User: The target is an archaeal HTH bat-type domain-containing protein.

Target sequence: MREVQLVWDEPTVSNTEFGKIIETTSWFEVIAHLEVTKQGVRQLVKVKLRENMSIEQLNEISFLEIEGPMNPYPLPEPGQEGFIVAWNNHQLTVSAIGFDSIHVIPPYVINDEGIRITVRGLPHGVSGFLKAARVLMPPDHVKVTDLTELKENLADVLTEKQLEIAVLAVNSGYYNQPREISKKELSEITGIPRSTLQEHLAKAEATLVKHAVQSHLSK

Starting nanobody: QVQLVESGGGLVQAGGSLRLSCAASGYTGSPDFMGWFRQAPGKEREGVAAMLLSSDRTLYADSVKGRFTISRDKGKNTVYLQMDSLKPEDTATYYCAAAEDSTSYNDKLQWGQGTQVTVSS

Co-folded model of the target and the binder:
Amino acid sequence: MREVQLVWDEPTVSNTEFGKIIETTSWFEVIAHLEVTKQGVRQLVKVKLRENMSIEQLNEISFLEIEGPMNPYPLPEPGQEGFIVAWNNHQLTVSAIGFDSIHVIPPYVINDEGIRITVRGLPHGVSGFLKAARVLMPPDHVKVTDLTELKENLADVLTEKQLEIAVLAVNSGYYNQPREISKKELSEITGIPRSTLQEHLAKAEATLVKHAVQSHLSK
Amino acid sequence: QVQLVESGGGLVQAGGSLRLSCAASGYTGSPDFMGWFRQAPGKEREGVAAMLLSSDRTLYADSVKGRFTISRDKGKNTVYLQMDSLKPEDTATYYCAAAEDSTSYNDKLQWGQGTQVTVSS
């Protein structure tokens, strides 16, 4: 298993289609992947718009489609922070999905410092993604770490859907103290049915609590 | 011994078209990646288009998207680059590149000799 950190500094990003994100927002943080397909990724994004920029200008970016949040949850106004749901079909994003043995790990941020992402997977998948990046948008820095130590992997304990929903809840602030988002708000913003959120969170919570206690007691 | 042979370069007027080809030989299996890079004098080599051969996925640099099309002959380890609506900015030496499937981060791309494309204004 390999972990790779890829860094694109701001000047590099500004020369690409991603530069329009920096022009429109001071903060663009992908906090979860809501749907992953071969054609693109639906993302929950925490954004802060620049004072003179609107969601409409962000939606003009060729590889983004702003799909939410839906009524009654408001879209951010200029200068405001908020959540959006965005479809992203940029070739680099889609190329990461095309390598079945890798994952791009939220959260990751696009801002005035550039783009920094983490990719984790098998050596073959990581190598293929790096080749795609060399064609599309060569990173300024690449740091490769071999994961030679056994690490606890939640994918071995949770179903894929349970893990996706758990990541969404954690990164959106659902488990923060004080709680930063309700299940109702999360459902309205993402379009995920409230019953689906409840089902998967309840199962994930039960599984993880049992796993953690059992691991402790068997020491 | 891996070899890549490019052909199809030349001189063309702006708005014109060229078709490049690259034949790969000497692989023990099929390459996993084949693509095109270009280098103008005094500039770094940059990616143009590529194909990820295991998935048949095509990739295009932003500067050529919509104008260039990469394709392959699956049975012959050959890729083609159809270049339409050529601009003077496309003037460069075009290199074919290929790689085998590997687990190494620092996989060496194998490079062809290059073919010159010159687009006059």

All structures and binding outcomes here are computer predictions, not measurements.

The first trial changes the binder's A to G at position 50, in CDR2, and T to W at position 103, in CDR3. What happens?

Advisor: A50 rests against target V135, while T103 touches target P123 and hydrogen-bonds through its backbone to target R2. Predicted binding is essentially unchanged, so the starting design remains the template, the one later trials build on. G50 only grazes V135, and W103 lies against target P123 and H124 without the R2 bond. Gains and losses may cancel.

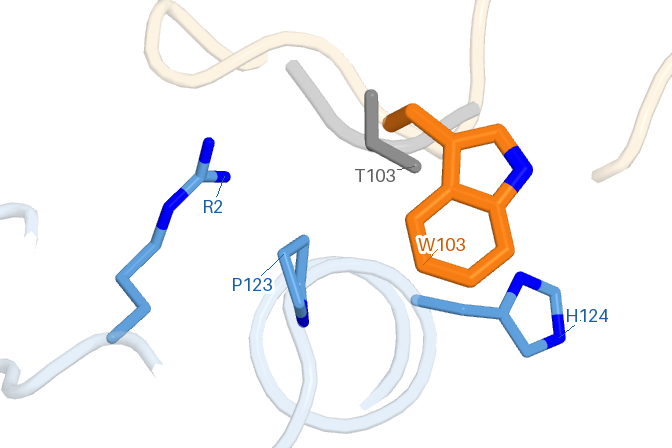
T to W at position 103, with the old side chain gray, the new one orange, and target R2, P123 and H124 blue. Dashes in these pictures mark polar contacts in a single prediction; the description keeps to bonds found in a majority of the models.

User: What about L to M at position 109, in CDR3?

Advisor: L109 leans on target R134. The replacement leaves predicted binding about the same and is not kept. M109 makes the same contact, suggesting either nonpolar side chain serves.

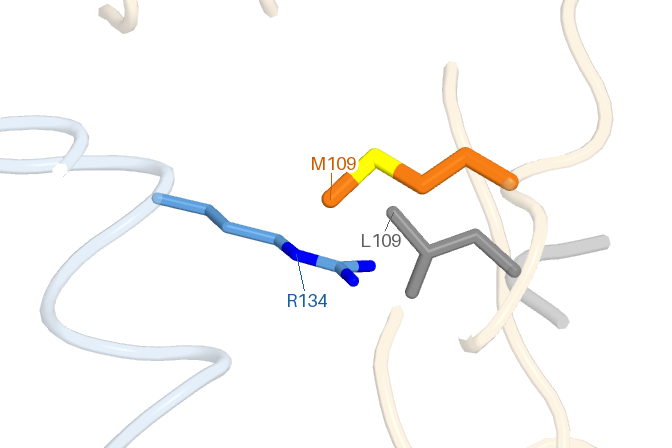
L to M at position 109, beside target R134.

User: And F to W at position 33, in CDR1?

Advisor: F33 sits against target K131 and V135. Predicted binding is reduced, and the template stands. No reliable bound arrangement emerges, though the larger ring may crowd this helix.

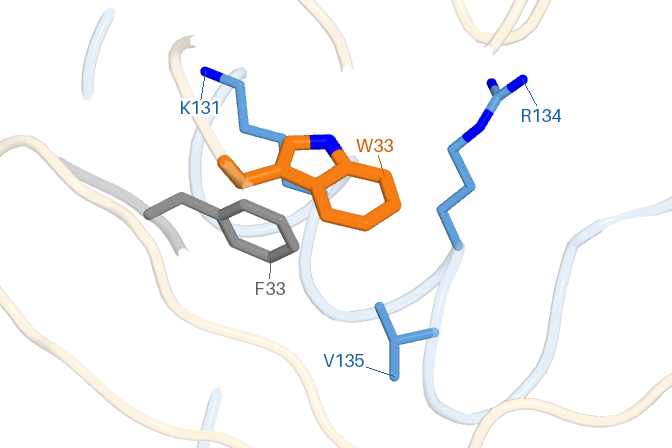
F to W at position 33, with target K131, R134 and V135.

User: What does L to Y at position 59, in CDR2, do?

Advisor: L59 nestles against target A132 and L136. Predicted binding is greatly reduced, so leucine stays. The binder cannot be placed with confidence; tyrosine is perhaps too bulky for this nonpolar patch.

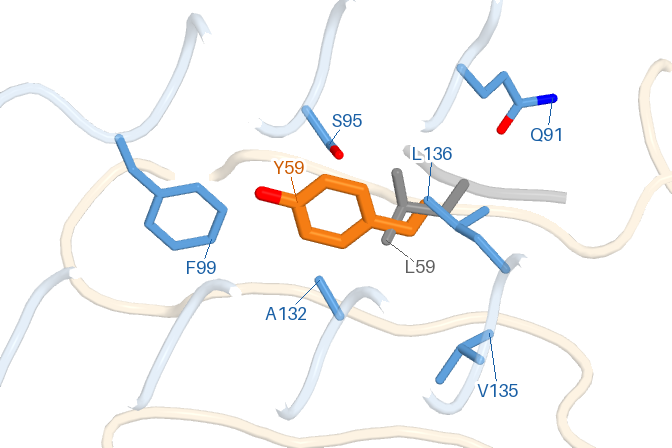
L to Y at position 59, with target residues including A132 and L136.

User: How about S to A at position 55, also in CDR2?

Advisor: S55 has no consistent contact with the target. Predicted binding is improved, and this becomes the template. A55 meets target F99, although binder S102 loses its backbone hydrogen bond to target S127. A methyl group probably suits the aromatic ring better than a hydroxyl does.

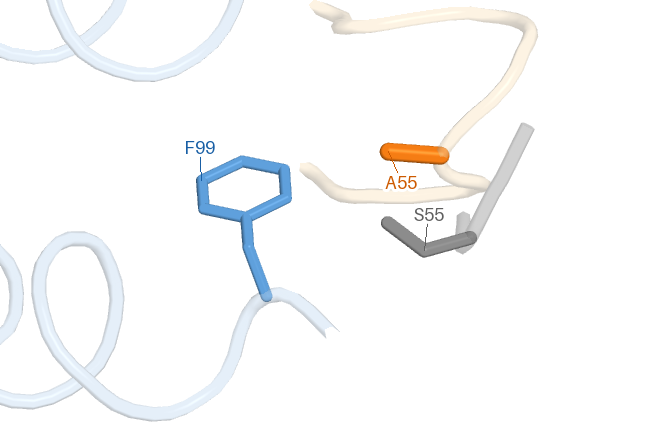
S to A at position 55, beside target F99.

User: What about F to W at position 33 with Y to D at position 105, in CDR3?

Advisor: F33 touches target K131 and V135, and Y105 touches target V144. Predicted binding is sharply reduced, and neither replacement is kept. The modelled complex is too uncertain to read. Tryptophan was already unfavorable alone, and putting a charge near valine may add to the cost.

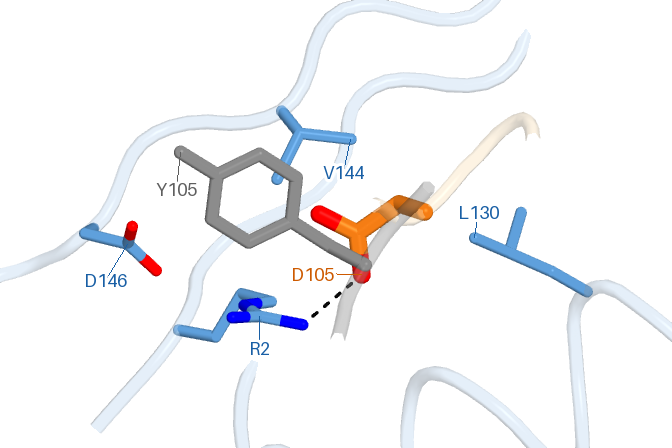
Y to D at position 105, with target R2, L130, V144 and D146.

User: And S to D at position 104, in CDR3?

Advisor: S104 just brushes target R2 and S127. There is no real change in predicted binding, so the template holds. D104 finds no lasting partner despite the nearby arginine, and probably stays exposed to water.

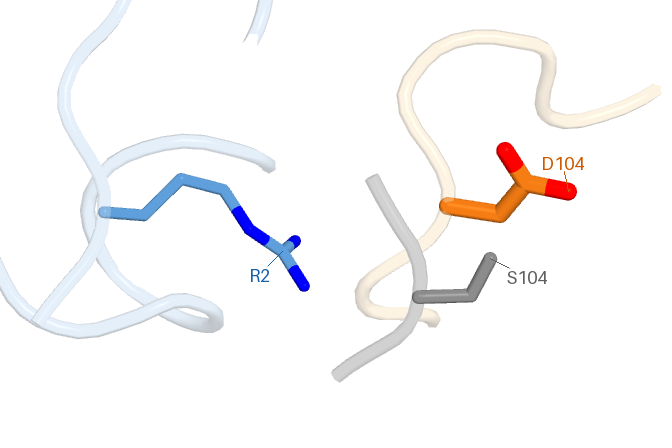
S to D at position 104, with target R2.

User: What comes of F to Y at position 33?

Advisor: F33 lies on target K131 and V135. Predicted binding is greatly reduced, and phenylalanine stays. Y33 keeps both contacts, and binder R57 gains a hydrogen bond to the backbone of target V94, but the binder's framework F37 loses V135. The added hydroxyl may be costly to bury or may shift the fit.

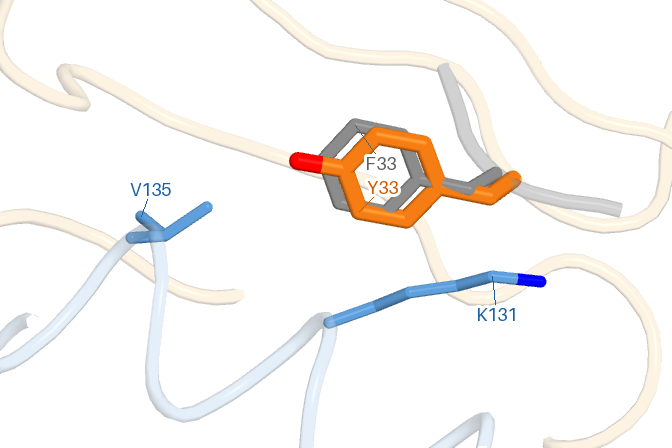
F to Y at position 33, beside target K131 and V135.

User: How about A to Q at position 50 with S to T at position 102, in CDR3?

Advisor: A50 contacts target V135, while S102 skims target S127. The pair is dropped, with predicted binding strongly reduced. There is no dependable structure to inspect. Glutamine may not fit where alanine does, but neither replacement is tested alone.

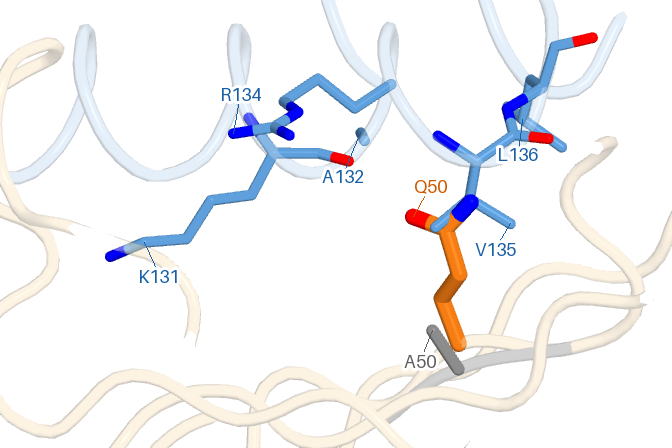
A to Q at position 50, laid onto the earlier design's pose, with target residues including K131 and V135.

User: And F to Y at position 33 with S to G at position 104?

Advisor: F33 meets target K131 and V135, and S104 lightly touches target R2 and S127. Predicted binding is greatly reduced, leaving the template as it is. Y33 retains its partners, and G104 forms a backbone hydrogen bond to S127. Tyrosine is the likely cause, given its large cost alone.

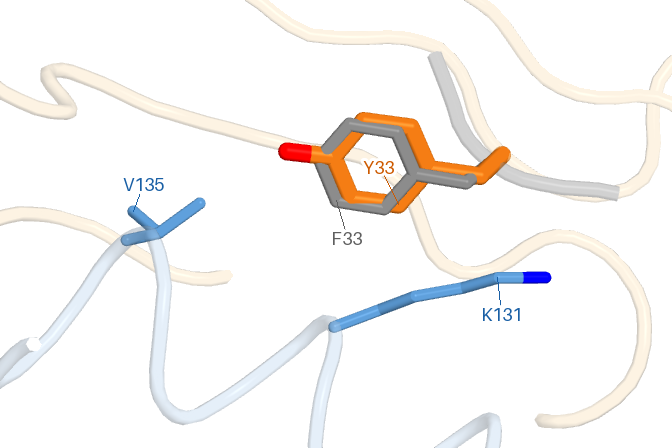
F to Y at position 33, with target K131 and V135.

User: What about R to L at position 57, in CDR2, with L to M at position 109?

Advisor: R57 hydrogen-bonds to the backbone of target G98, and L109 rests on target R134. Predicted binding is improved, and both replacements enter the template. L57 settles against target S95 and F99, M109 keeps R134, and binder L52 gains target G128. Since methionine alone made little difference earlier, leucine covering the F99 patch is the likelier source of the gain.

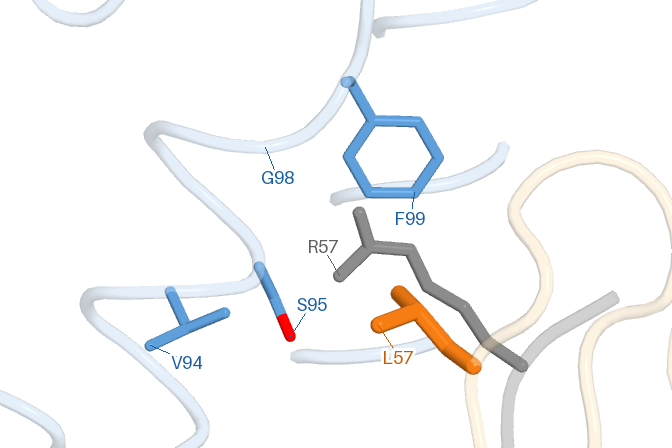
R to L at position 57, with target V94, S95, G98 and F99.

User: What follows from L to P at position 59 with T to A at position 103?

Advisor: L59 contacts target A132 and L136; T103 touches target P123 and bonds to target R2. Predicted binding is reduced, so neither is carried forward. P59 keeps its partners and adds target V135, which binder A50 loses. A103 keeps the backbone bond but leaves P123. Proline may distort the strand, though the lost threonine contact could also matter.

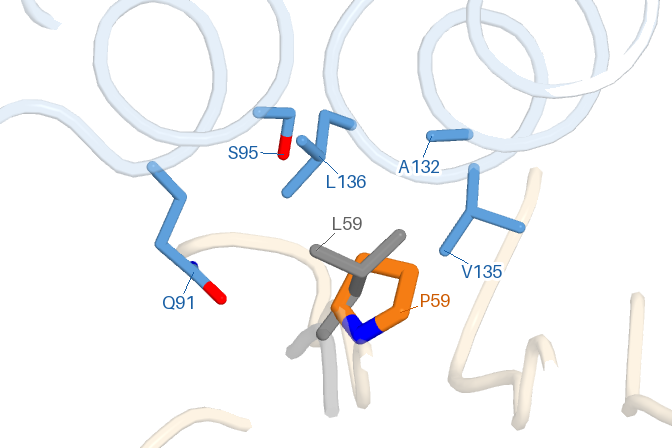
L to P at position 59, with target residues including A132, V135 and L136.

User: And L to M at position 59?

Advisor: L59 fits against target A132 and L136. With methionine, predicted binding is reduced, and leucine remains. M59 touches the same residues, so the contacts do not explain the result. Leucine's branched, less flexible shape may fit better.

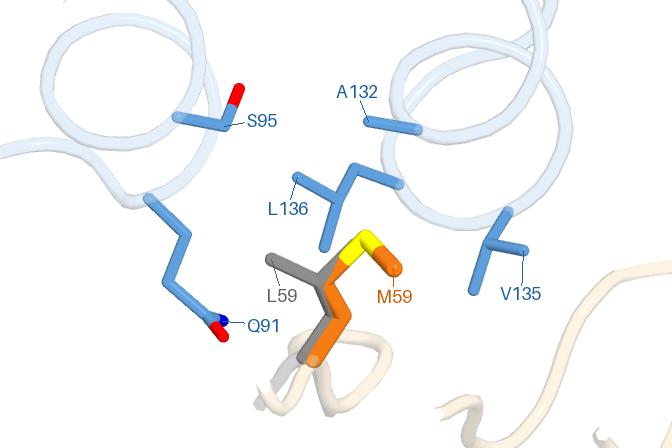
L to M at position 59, with target residues including A132 and L136.

User: How about L to M at position 52, in CDR2, with D to T at position 101, in CDR3?

Advisor: L52 touches target G128, and D101 hydrogen-bonds to target H124. The pair gives improved predicted binding and a new template. M52 spans target F99, G128 and K131, while T101 rests against H124. Binder A55 gains target G98, and binder T103 loosens from target P123. Broader nonpolar contact may explain the gain, but neither replacement can be credited separately.

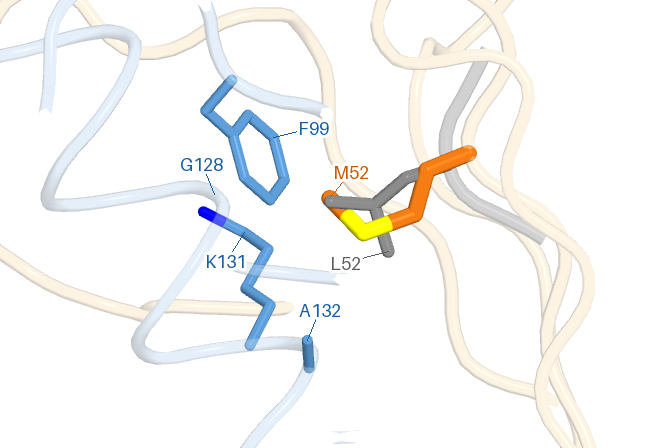
L to M at position 52, with target F99, G128, K131 and A132.

User: What does N to D at position 106, in CDR3, do?

Advisor: N106 makes a backbone hydrogen bond to target S127. Predicted binding is improved, so D106 joins the template. That bond persists, and binder D62 no longer presses against the like-charged target E17. The direct contacts offer no explanation, but a negative charge may suit the nearby target K131 and R134.

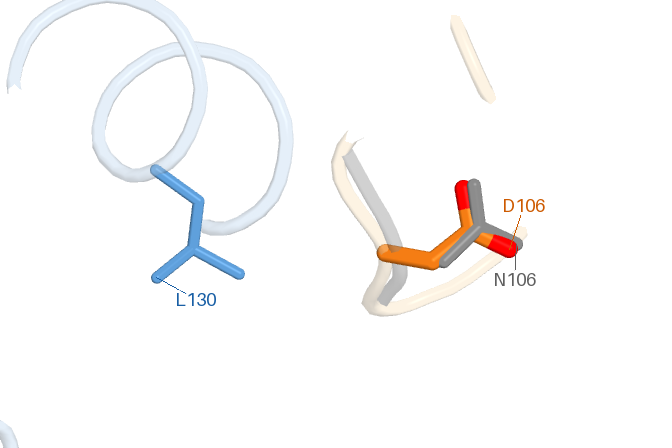
N to D at position 106, beside target L130.

User: And L to M at position 57 with D to G at position 106?

Advisor: L57 lies against target S95 and F99, and D106 bonds to target S127. Predicted binding is reduced, and the template stands. M57 adds target G98, while G106 has no stable contact. Binder D107 gains a hydrogen bond to S127 and a salt bridge to target K131, and binder M109 meets target R134. However, binder A55, T101 and Y105 lose interactions with target G98, H124 and R2, respectively. Glycine may loosen the loop, though methionine could share the blame.

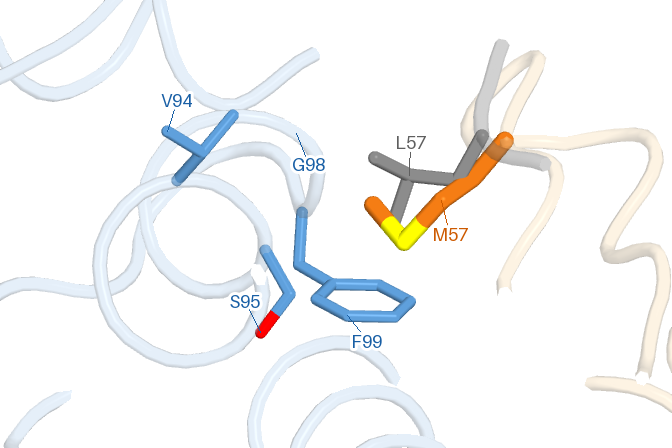
L to M at position 57, with target V94, S95, G98 and F99.

User: What about L to Y at position 57?

Advisor: L57 covers target S95 and F99. Predicted binding is greatly reduced, so leucine is retained. Y57 touches target V94 and S95 but leaves F99. Binder A55 loses target G98 and F99, and binder Y105 loses its bond to target R2, although binder M109 gains target R134. The large ring probably pushes CDR2 off the F99 patch.

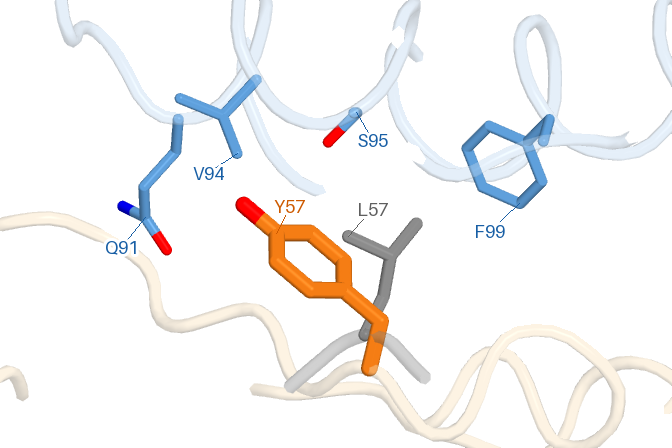
L to Y at position 57, with target Q91, V94, S95 and F99.

User: And L to Q at position 59 with T to F at position 103?

Advisor: L59 sits on target A132 and L136, while T103 now only grazes target P123. Predicted binding is sharply reduced, and both are discarded. The binder's placement is uncertain. Polar glutamine on a nonpolar patch is a plausible cause, but an effect of phenylalanine cannot be excluded.

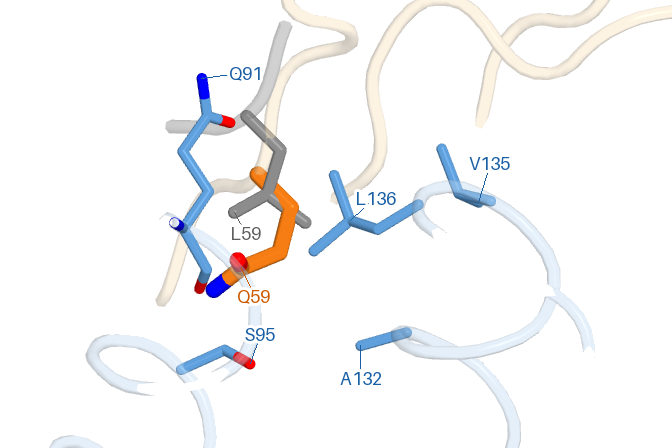
L to Q at position 59, with target residues including A132 and L136.

User: Which design is best overall?

Advisor: It is the template carrying M52, A55, L57, T101, D106 and M109. Its predicted binding is greatly improved over the start, and its interface is modelled with confidence.

Final sequence: QVQLVESGGGLVQAGGSLRLSCAASGYTGSPDFMGWFRQAPGKEREGVAAMMLSADLTLYADSVKGRFTISRDKGKNTVYLQMDSLKPEDTATYYCAAAETSTSYDDKMQWGQGTQVTVSS

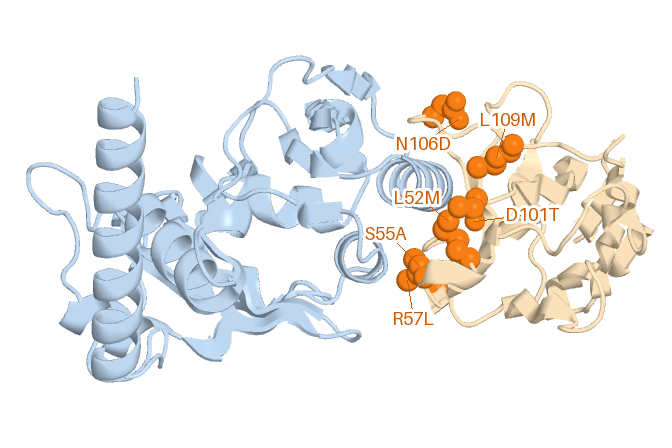
The final complex, with the target pale blue, the binder pale orange, and side chains that differ from the start as orange spheres.

User: What does this target want from a binder?

Advisor: The predictions favor closely fitted nonpolar side chains along the target helix bearing K131, A132, V135 and L136: binder F33 and L59, supported by F37 and a small A50. Around target F99, they favor alanine at binder position 55 and leucine at 57, with methionine at 52 favored together with threonine at 101.

In CDR3, the aromatic Y105 lies among target R2, P123, V126 and V144. Aspartate is favored at 106, and binder D107 forms a salt bridge with target R134. Position 104 tolerates aspartate, and 109 accepts leucine or methionine.

The predictions argue against tyrosine or tryptophan at 33, tyrosine at 57, and replacing L59, even with methionine. Glutamine at 50, aspartate at 105 and glycine at 106 are also suspect, though each appears only alongside another replacement.